Side-chain replacements in an antibody Fv against 6-carboxy-5,6,7,8-tetrahydropterin synthase

The target was 6-carboxy-5,6,7,8-tetrahydropterin synthase from Lactobacillaceae: MSNKVLTYRLRTFINATHAVRWQGVQGVAHPHTWELILDIQPMTYPQPMKFEDIETVINDSIAVFSGEFLNTVAPFDDINPTLENFAEVLFDILTTALLKISCQLLDLSVGESPTRFINIALAQD

The starting Fv, with VH and VL each numbered sequentially, was: VH: EVQLVQSGAEVKKPGESLKISCKGSGYDLRDLIIGWVRQMPGKGLEWMGDILIWFSIAYYSEKFKVQVTISADKSISTAYLQWSSLKASDTAMYYCARLNEDLGLPFDYWGQGTLVTVSS VL: DIVMTQTPLSLSVTPGQPASISCRSSQSLEVSEDINALHWYLQKPGQSPQLLIYEANNRYEGVPDRFSGSGSGTDFTLKISRVEAEDVGVYYCMQNLGLNITFGQGTKVEIK

Predicted structure:
């Protein structure tokens, strides 16, 4: 059995607007091009997977946010659409969606600008 | 306990719209994944798509992608299957069922089915 | 799409005798060692489908132990050690490895 693991790295973007709420009051709306970087492990290695199939799942999962005001899109109609909360929600969505095609999301970086990213990764043992 | 209750049987004419429902109970909405399965008269089972209820994010079979809309209302734990213009070939039994992540995503709980009849 | 082929499509069994249903996939369903994305369902007459076996060889809660699943990769088998009247219906295998979920054609089991 090999020590090596195959991971796929994919980058995509969401164009969306958000307004952070302060004490229940909606702040100023800010448009962003949100950058997503995903590290994905196919569970079926060495069986090959097509990038197009993985990309289809990713794109279908995030399309609900594209071109939207996040504050009106579940779950941000309830929770505050901060960078941190958006990253957490995206990690949960993408984890579930990728499991449907036997893929594990290992790592997600979400950027609100070229210089401001947060990273969520599976905890090591 | 998870229960899935579907809306009642429908008799429709070609060209009419239809929206049928599947109401779930007994589980955390964040984990609820509902699939739709078609069974044409005397035929086998066909997966149509599924939806993450909490997020209202649907995934479609390529065959059904342009034929139906799958949606949800998380406030009432309900998934929907919708046609804008029914055809006679849409006559079938339609099941909703839950995908269980802990078991490798099989359909573990099934609704009772909604019979849709489309005839001139 | 992954094509799922069941054989036989119809089976008549004397009560108390064993039955065996084959399901073959057009590509390997192995996810990891000993885990396959293959599940079995029974649809009794006039009823919704019910889960019998998940991940090729695990009996779902409440399913009698006369049902067992085996196989890996592309070839899978559902066995009923002693068929009872309540086992009548159509059996389906299902794969959920790929982008689209697909079912076998079904195997109708009847009592002689």
């Amino acid at each position: 059995m090999s020590n090596k693991v195959l991971t796929y790295r994919l980058r995509t973007f969401i164009n969306a607007t958000h307004a952070v709420r302060w004490q229940g009051v909606q702040g100023v709306a800010h448009p962003h091009t949100w950058e997503l970087i995903l590290d994905i492990q196919p569970m079926t290695y060495p069986q090959p997977m097509k990038f197009e199939d993985i990309e289809t799942v990713i794109n279908d999962s995030i399309a609900v946010f594209s071109g939207e005001f996040l504050n009106t899109v579940a779950p941000f109609d309830d929770i505050n659409p901060t960078l941190e909360n958006f990253a957490e929600v995206l990690f949960d969505i993408l984890t579930t969606a990728l499991l449907k095609i036997s893929c594990q999301l290992l790592d997600l970086s979400v950027g609100e600008s070229p210089t401001r990213f947060i990273n969520i990764a599976l905890a090591q043992d | 306990e998870v229960q899935l209750v579907q809306s009642g049987a429908e008799v429709k004419k070609p060209g009419e719209s239809l929206k049928i429902s599947c109401k779930g109970s007994g589980y955390d909405l964040r984990d609820l994944i509902i699939g739709w399965v078609r069974q044409m008269p005397g035929k086998g089972l066909e997966w149509m798509g599924d939806i993450l209820i909490w997020f209202s994010i649907a995934y479609y079979s390529e065959k059904f992608k342009v034929q139906v809309t799958i949606s949800a209302d998380k406030s009432i734990s309900t998934a929907y299957l919708q046609w804008s213009s029914l055809k006679a070939s849409d006559t079938a039994m339609y099941y909703c069922a839950r995908l269980n992540e802990d078991l490798g995503l099989p359909f573990d709980y099934w609704g009772q089915g909604t019979l849709v009849t489309v005839s001139s | 799409d992954i094509v799922m082929t069941q054989t036989p499509l119809s089976l008549s069994v004397t009560p108390g005798q064993p039955a065996s249903i084959s399901c073959r996939s057009s590509q390997s369903l192995e996810v990891s060692e000993d885990i396959n994305a293959l599940h079995w369902y029974l649809q009794k007459p006039g009823q919704s489908p019910q889960l019998l076996i998940y991940e090729a060889n695990n009996r779902y809660e409440g399913v009698p132990d006369r049902f067992s699943g085996s196989g890996s990769g592309t070839d899978f088998t559902l066995k009923i050690s002693r068929v009872e009247a309540e086992d009548v219906g159509v059996y389906y295998c299902m794969q959920n490895l790929g982008l689209n979920i697909t079912f076998g054609q079904g195997t109708k089991v009847e009592i002689k």

All structures and binding effects described here came from computation, not experiment.

Round 1 made the VL replacements V31T and S32V. Val31 lay against target Met43, which Ser32 only grazed. Predicted binding improved, and the variant became the parent. Both new residues packed against Met43, and Val32 formed a backbone-to-backbone hydrogen bond with it, while VL Leu97 gained a backbone hydrogen bond to target Ser102. The branched side chains may have favored a loop shape suited to this pairing.

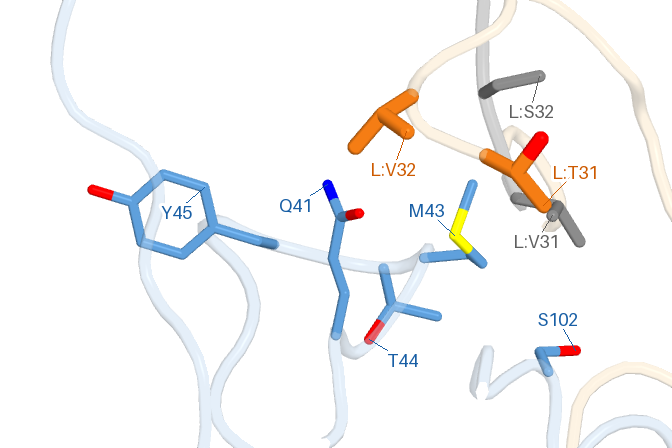
VL V31T and S32V near target Met43 and Ser102, with old side chains gray, new ones orange and target residues blue. In every panel, a dashed line is a polar contact in that particular model; the description keeps to bonds found in a majority of the models.

Round 2 combined VH F55Y with VL E30V. Phe55 rested on target Pro75, Val89 and Ile93, whereas Glu30 had no lasting contact. The variant ranked worse and was dropped. No reliable pose emerged. A hydroxyl may have suited that nonpolar patch poorly, although the VL replacement could also have contributed.

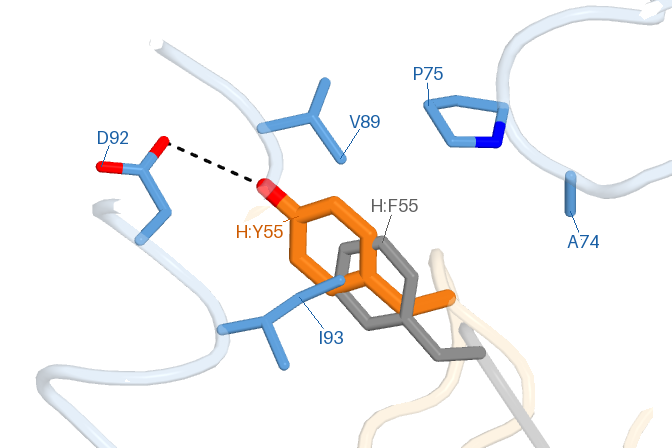
VH F55Y near target Pro75, Val89 and Ile93.

Round 3 changed the same phenylalanine alone, with VH F55I. Predicted binding was greatly reduced, and the parent stayed. The complex could not be modelled with confidence. Since isoleucine is also nonpolar, the patch probably needed the reach and flat face of the ring.

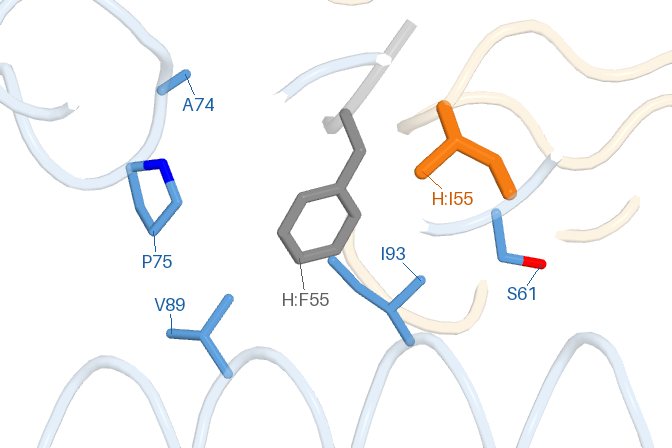
VH F55I near target Pro75, Val89 and Ile93.

In round 4, VH I57T replaced a residue that touched target Ser61, Val64 and Ile93. The modelled interaction became much weaker, so isoleucine was retained. The variant's placement was uncertain. Threonine is branched like isoleucine but smaller and polar, and presumably covered this largely hydrophobic helical surface poorly.

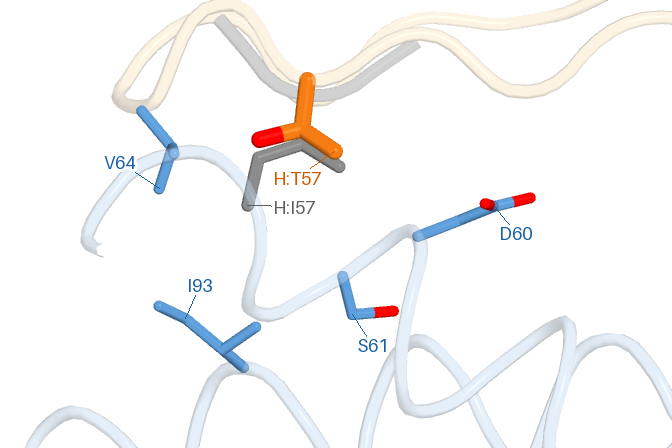
VH I57T laid onto the parent's pose, near target Ser61, Val64 and Ile93.

Round 5 paired VL T31F and L99N. Thr31 contacted target Met43, and VL Leu99 contacted target Asp53 and Ile101. The pair ranked far worse and was discarded. It gave no dependable structure, leaving crowding at position 31 and lost packing at position 99 as possible causes.

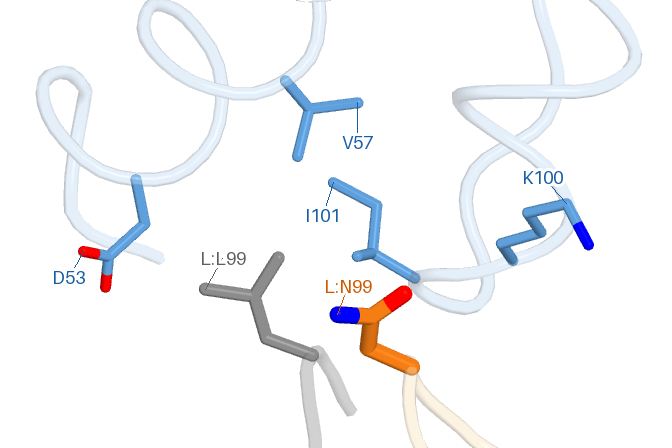
VL L99N near target Asp53, Lys100 and Ile101.

Round 6 introduced VH W54Y and S56L. Trp54 lay on target Pro75, while Ser56 had no regular partner. The modelled interaction grew stronger, and both replacements were carried forward. Tyr54 preserved the proline contact, and Leu56 reached target Ala74. Wider nonpolar coverage of this loop was a plausible reason, though neither replacement was tested alone.

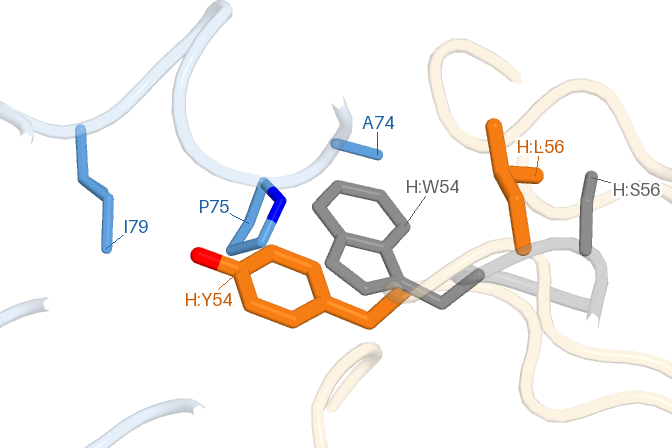
VH W54Y and S56L beside target Ala74 and Pro75.

Round 7 tested VL L97T, where leucine touched target Thr44 and made the backbone hydrogen bond to target Ser102. Predicted binding was reduced, and leucine stayed. Threonine kept the hydrogen bond but lost the Thr44 contact, suggesting that the longer side chain had supplied useful packing.

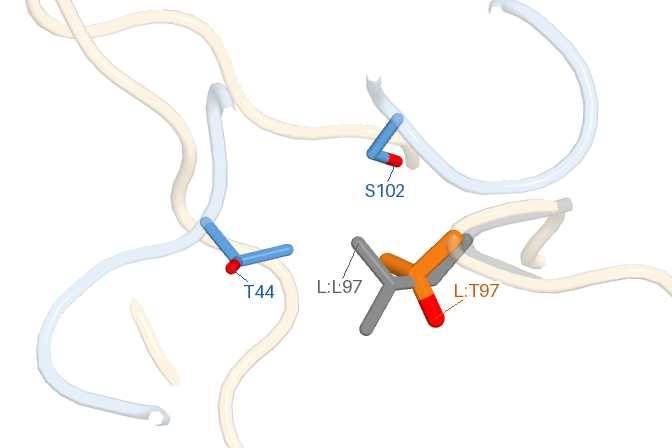
VL L97T beside target Thr44 and Ser102.

Round 8 joined VH D50I and Y59F. Asp50 formed a salt bridge with target Lys100; Tyr59 lay against target Ala97 and Lys100 and hydrogen-bonded to target Ser61. This variant ranked far below the parent and was set aside. Its binding mode was unresolved. The replacements removed both a carboxylate and a hydroxyl, and leaving the lysine without its countercharge may have been costly.

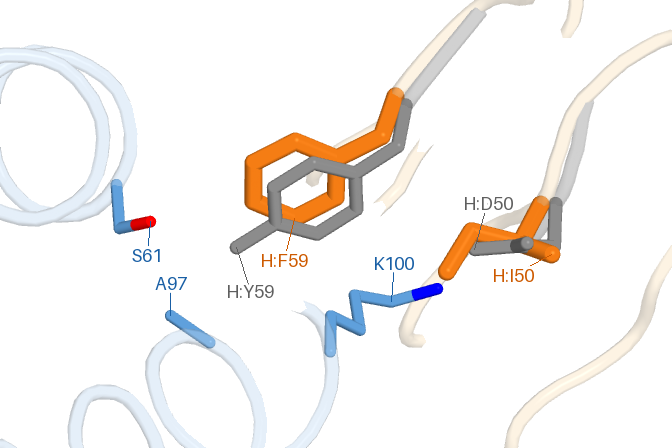
VH D50I and Y59F laid onto the parent's pose, near target Ser61, Ala97 and Lys100.

In round 9, VH L56Y and Y59L replaced the leucine on target Ala74 and the tyrosine spanning target Ser61, Ala97 and Lys100. Predicted binding fell sharply, and neither was kept. With no trustworthy pose, the cause could have been added bulk at position 56, loss of the ring at 59, or both.

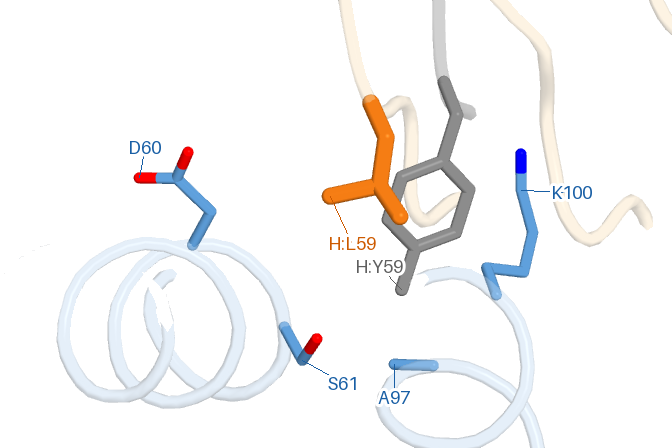
VH Y59L near target Ser61, Ala97 and Lys100.

Round 10 combined VH F55L and Y59D, changing that same tyrosine along with the phenylalanine on target Pro75, Val89 and Ile93. The modelled interaction was far weaker, and the parent stood. The pose shifted: Leu55 lay on target Ser61, Val64 and Ile93, Asp59 scarcely reached target Lys100, and VH Leu56 left target Ala74. The two rings had probably helped hold the loop in register.

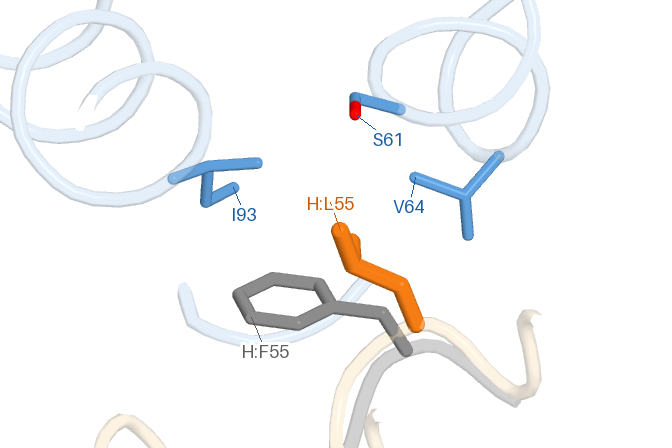
VH F55L near target Ser61, Val64 and Ile93, with the parent laid onto the new pose.

Round 11 made VH G104F, at a glycine with no consistent target contact. The variant ranked better and became the parent. The new ring packed against target Met43, Leu99 and Ser102, apparently covering a largely nonpolar surface that glycine could not reach.

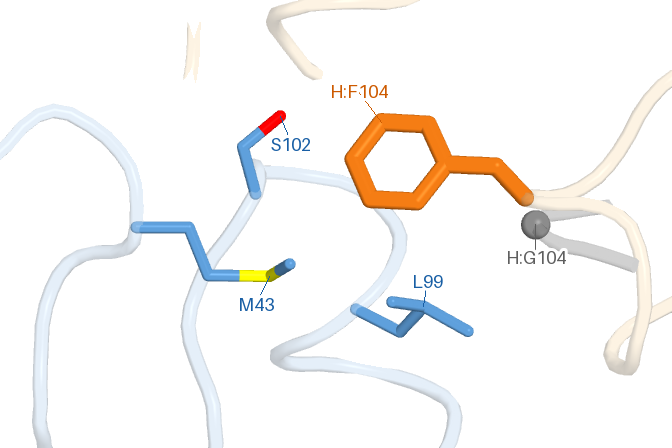
VH G104F with target Met43, Leu99 and Ser102.

Round 12 brought together VL D34G and L99D. Asp34 had no stable contact, and in this parent VL Leu99 leaned on target Lys100. Predicted binding was much reduced, so the pair was rejected. Asp99 made a backbone-to-backbone hydrogen bond with Lys100, but VH Ile57 and Tyr59 lost their packing on target Ser61 and Ala97, respectively. A poorly accommodated charge or a loop loosened by glycine may have outweighed the new bond.

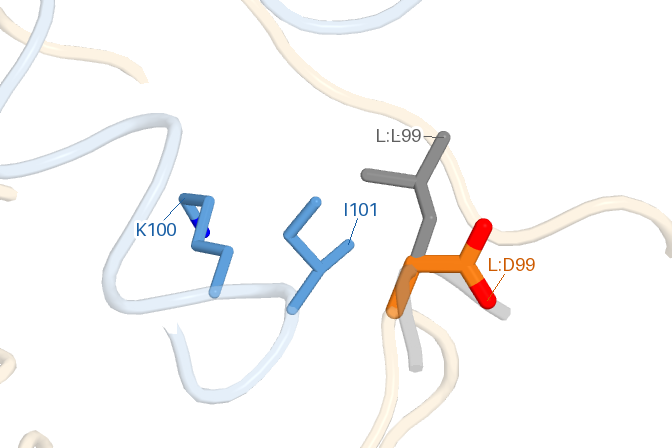
VL L99D beside target Lys100 and Ile101.

Round 13 examined VH E101V. The glutamate hydrogen-bonded to target Thr96 and packed against both it and target Leu99. The modelled interaction weakened greatly, and glutamate was retained. Valine only brushed Thr96, probably because it lacked both the length and the hydrogen-bond acceptor needed to engage this helix.

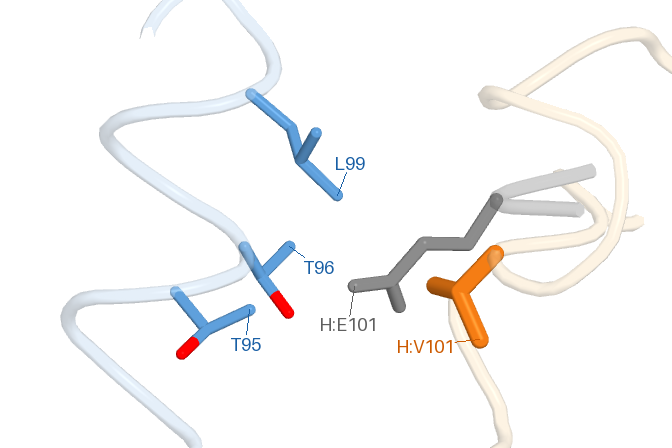
VH E101V near target Thr96 and Leu99.

In round 14, VH D50T and VL T31I altered the salt-bridge partner of target Lys100 and a residue lying on target Met43. The variant ranked far worse and was not pursued. No convincing pose was found. Loss of the charge pair was again a likely cause, but an effect of Ile31 could not be excluded.

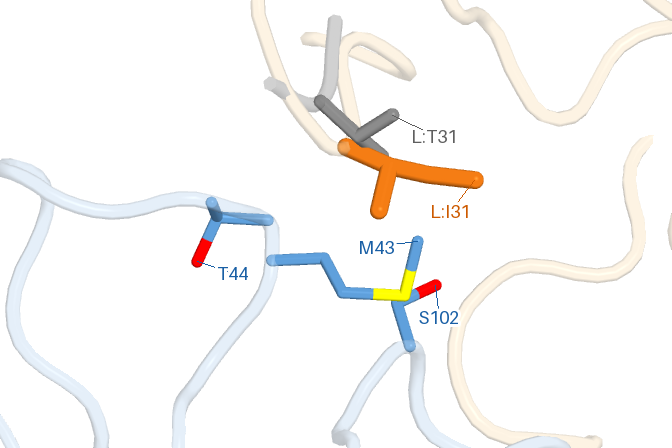
VL T31I laid onto the parent's pose, near target Met43 and Thr44.

Round 15 made VH D50Y and L99W around target Lys100, which paired with Asp50 and was only lightly touched by VH Leu99. Predicted binding dropped steeply, leaving the parent in place. The Fv could not be positioned reliably. Two large rings may have crowded the lysine while depriving it of its acidic partner.

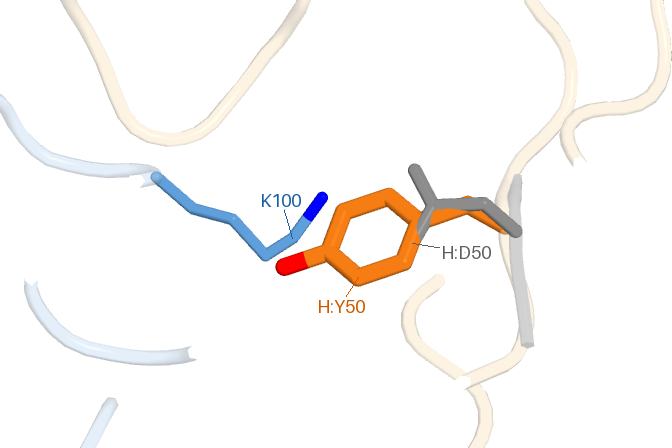
VH D50Y laid onto the parent's pose, beside target Lys100.

Round 16 combined VH D28K with VL A37L and L99S. Neither Asp28 nor Ala37 made a persistent contact, while VL Leu99 lay against target Lys100. Predicted binding improved, and all three passed into the parent. Ser99 formed a backbone-to-backbone hydrogen bond with Lys100, Leu37 grazed target Ser102, and Lys28 found no steady partner. VH Lys74 gained packing on target Ala74, although VH Ile57 and Tyr59 lost their contacts with target Ser61. Serine may have allowed the backbone bond without aspartate's charge, but the credit could not be divided among the replacements.

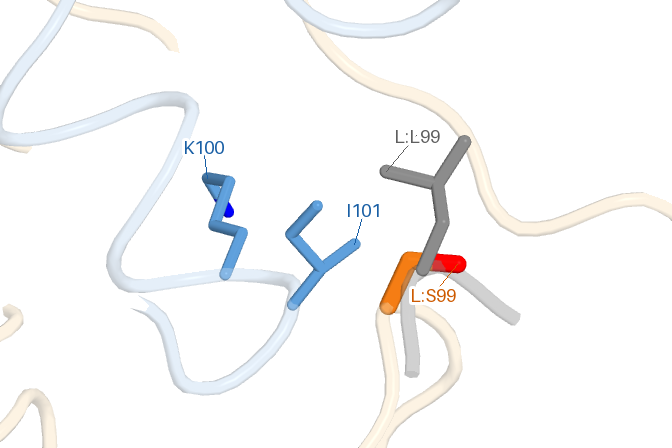
VL L99S beside target Lys100 and Ile101.

Round 17 paired VH Y54V with VL L37R. Tyr54 sat on target Pro75, and Leu37 just reached target Ser102. The variant ranked far worse and was discarded. Val54 made only glancing contact with target Ala74 and Pro75, as did Arg37 with target Met43, and VH Glu101 and Leu105 lost their packing on target Leu99. Removing the ring from the proline, or bringing a charge near the methionine, may have unsettled the interface.

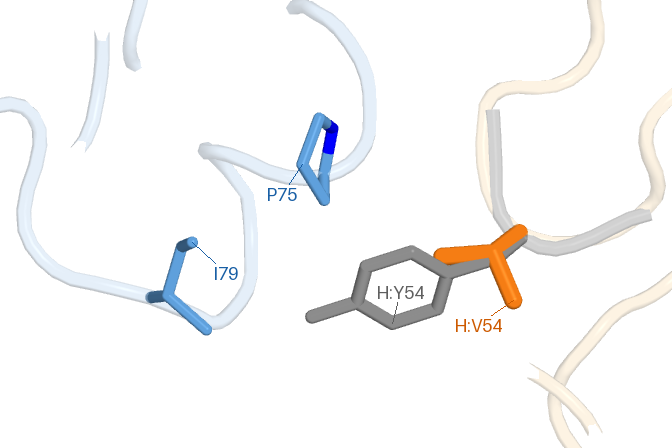
VH Y54V near target Pro75 and Ile79.

The best design was that of round 16, which ranked far better than the start and had a confidently predicted interface. It carried VH D28K, W54Y, S56L and G104F, and VL V31T, S32V, A37L and L99S.

Its sequence was: VH: EVQLVQSGAEVKKPGESLKISCKGSGYKLRDLIIGWVRQMPGKGLEWMGDILIYFLIAYYSEKFKVQVTISADKSISTAYLQWSSLKASDTAMYYCARLNEDLFLPFDYWGQGTLVTVSS VL: DIVMTQTPLSLSVTPGQPASISCRSSQSLETVEDINLLHWYLQKPGQSPQLLIYEANNRYEGVPDRFSGSGSGTDFTLKISRVEAEDVGVYYCMQNLGSNITFGQGTKVEIK

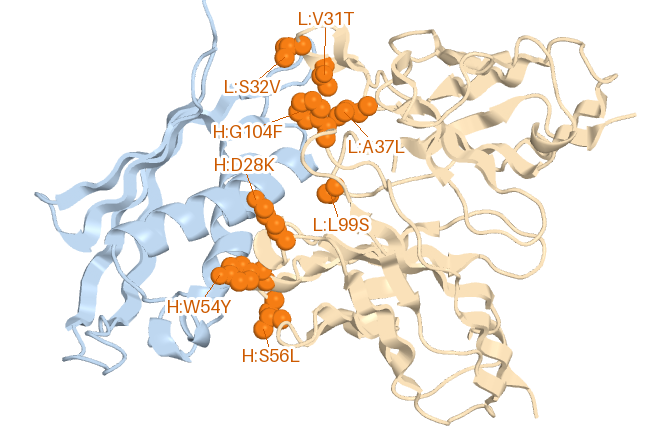
The whole final complex, with the target pale blue, the binder pale orange and side chains that differ from the start as orange spheres.

The predictions favored a binder with aromatic and other nonpolar side chains spread over the target's helices and neighboring loops. In VH, this meant Phe55 on target Pro75, Val89 and Ile93, Ile57 on target Ile93, and Phe104 on target Met43 and Leu99, each supported by a single replacement. Combined replacements also pointed to an aromatic ring at VH 54, leucine at VH 56 and tyrosine at VH 59.

The favored polar partners were VH Glu101 for target Thr96 and VH Asp50 for target Lys100, although Asp50 was never changed alone. Salt bridges from VH Arg30 to target Asp92 and from VH Lys74 to target Asp77 and Asp78 were modelled but not probed. In VL, the predictions preferred Thr31 on target Met43, with Val32, Leu97 and Ser99 making backbone hydrogen bonds to target Met43, Ser102 and Lys100, respectively. They argued against trading the contacting rings for aliphatic side chains, putting threonine at VH 57 or VL 97, and removing the acid at VH 50 or 101.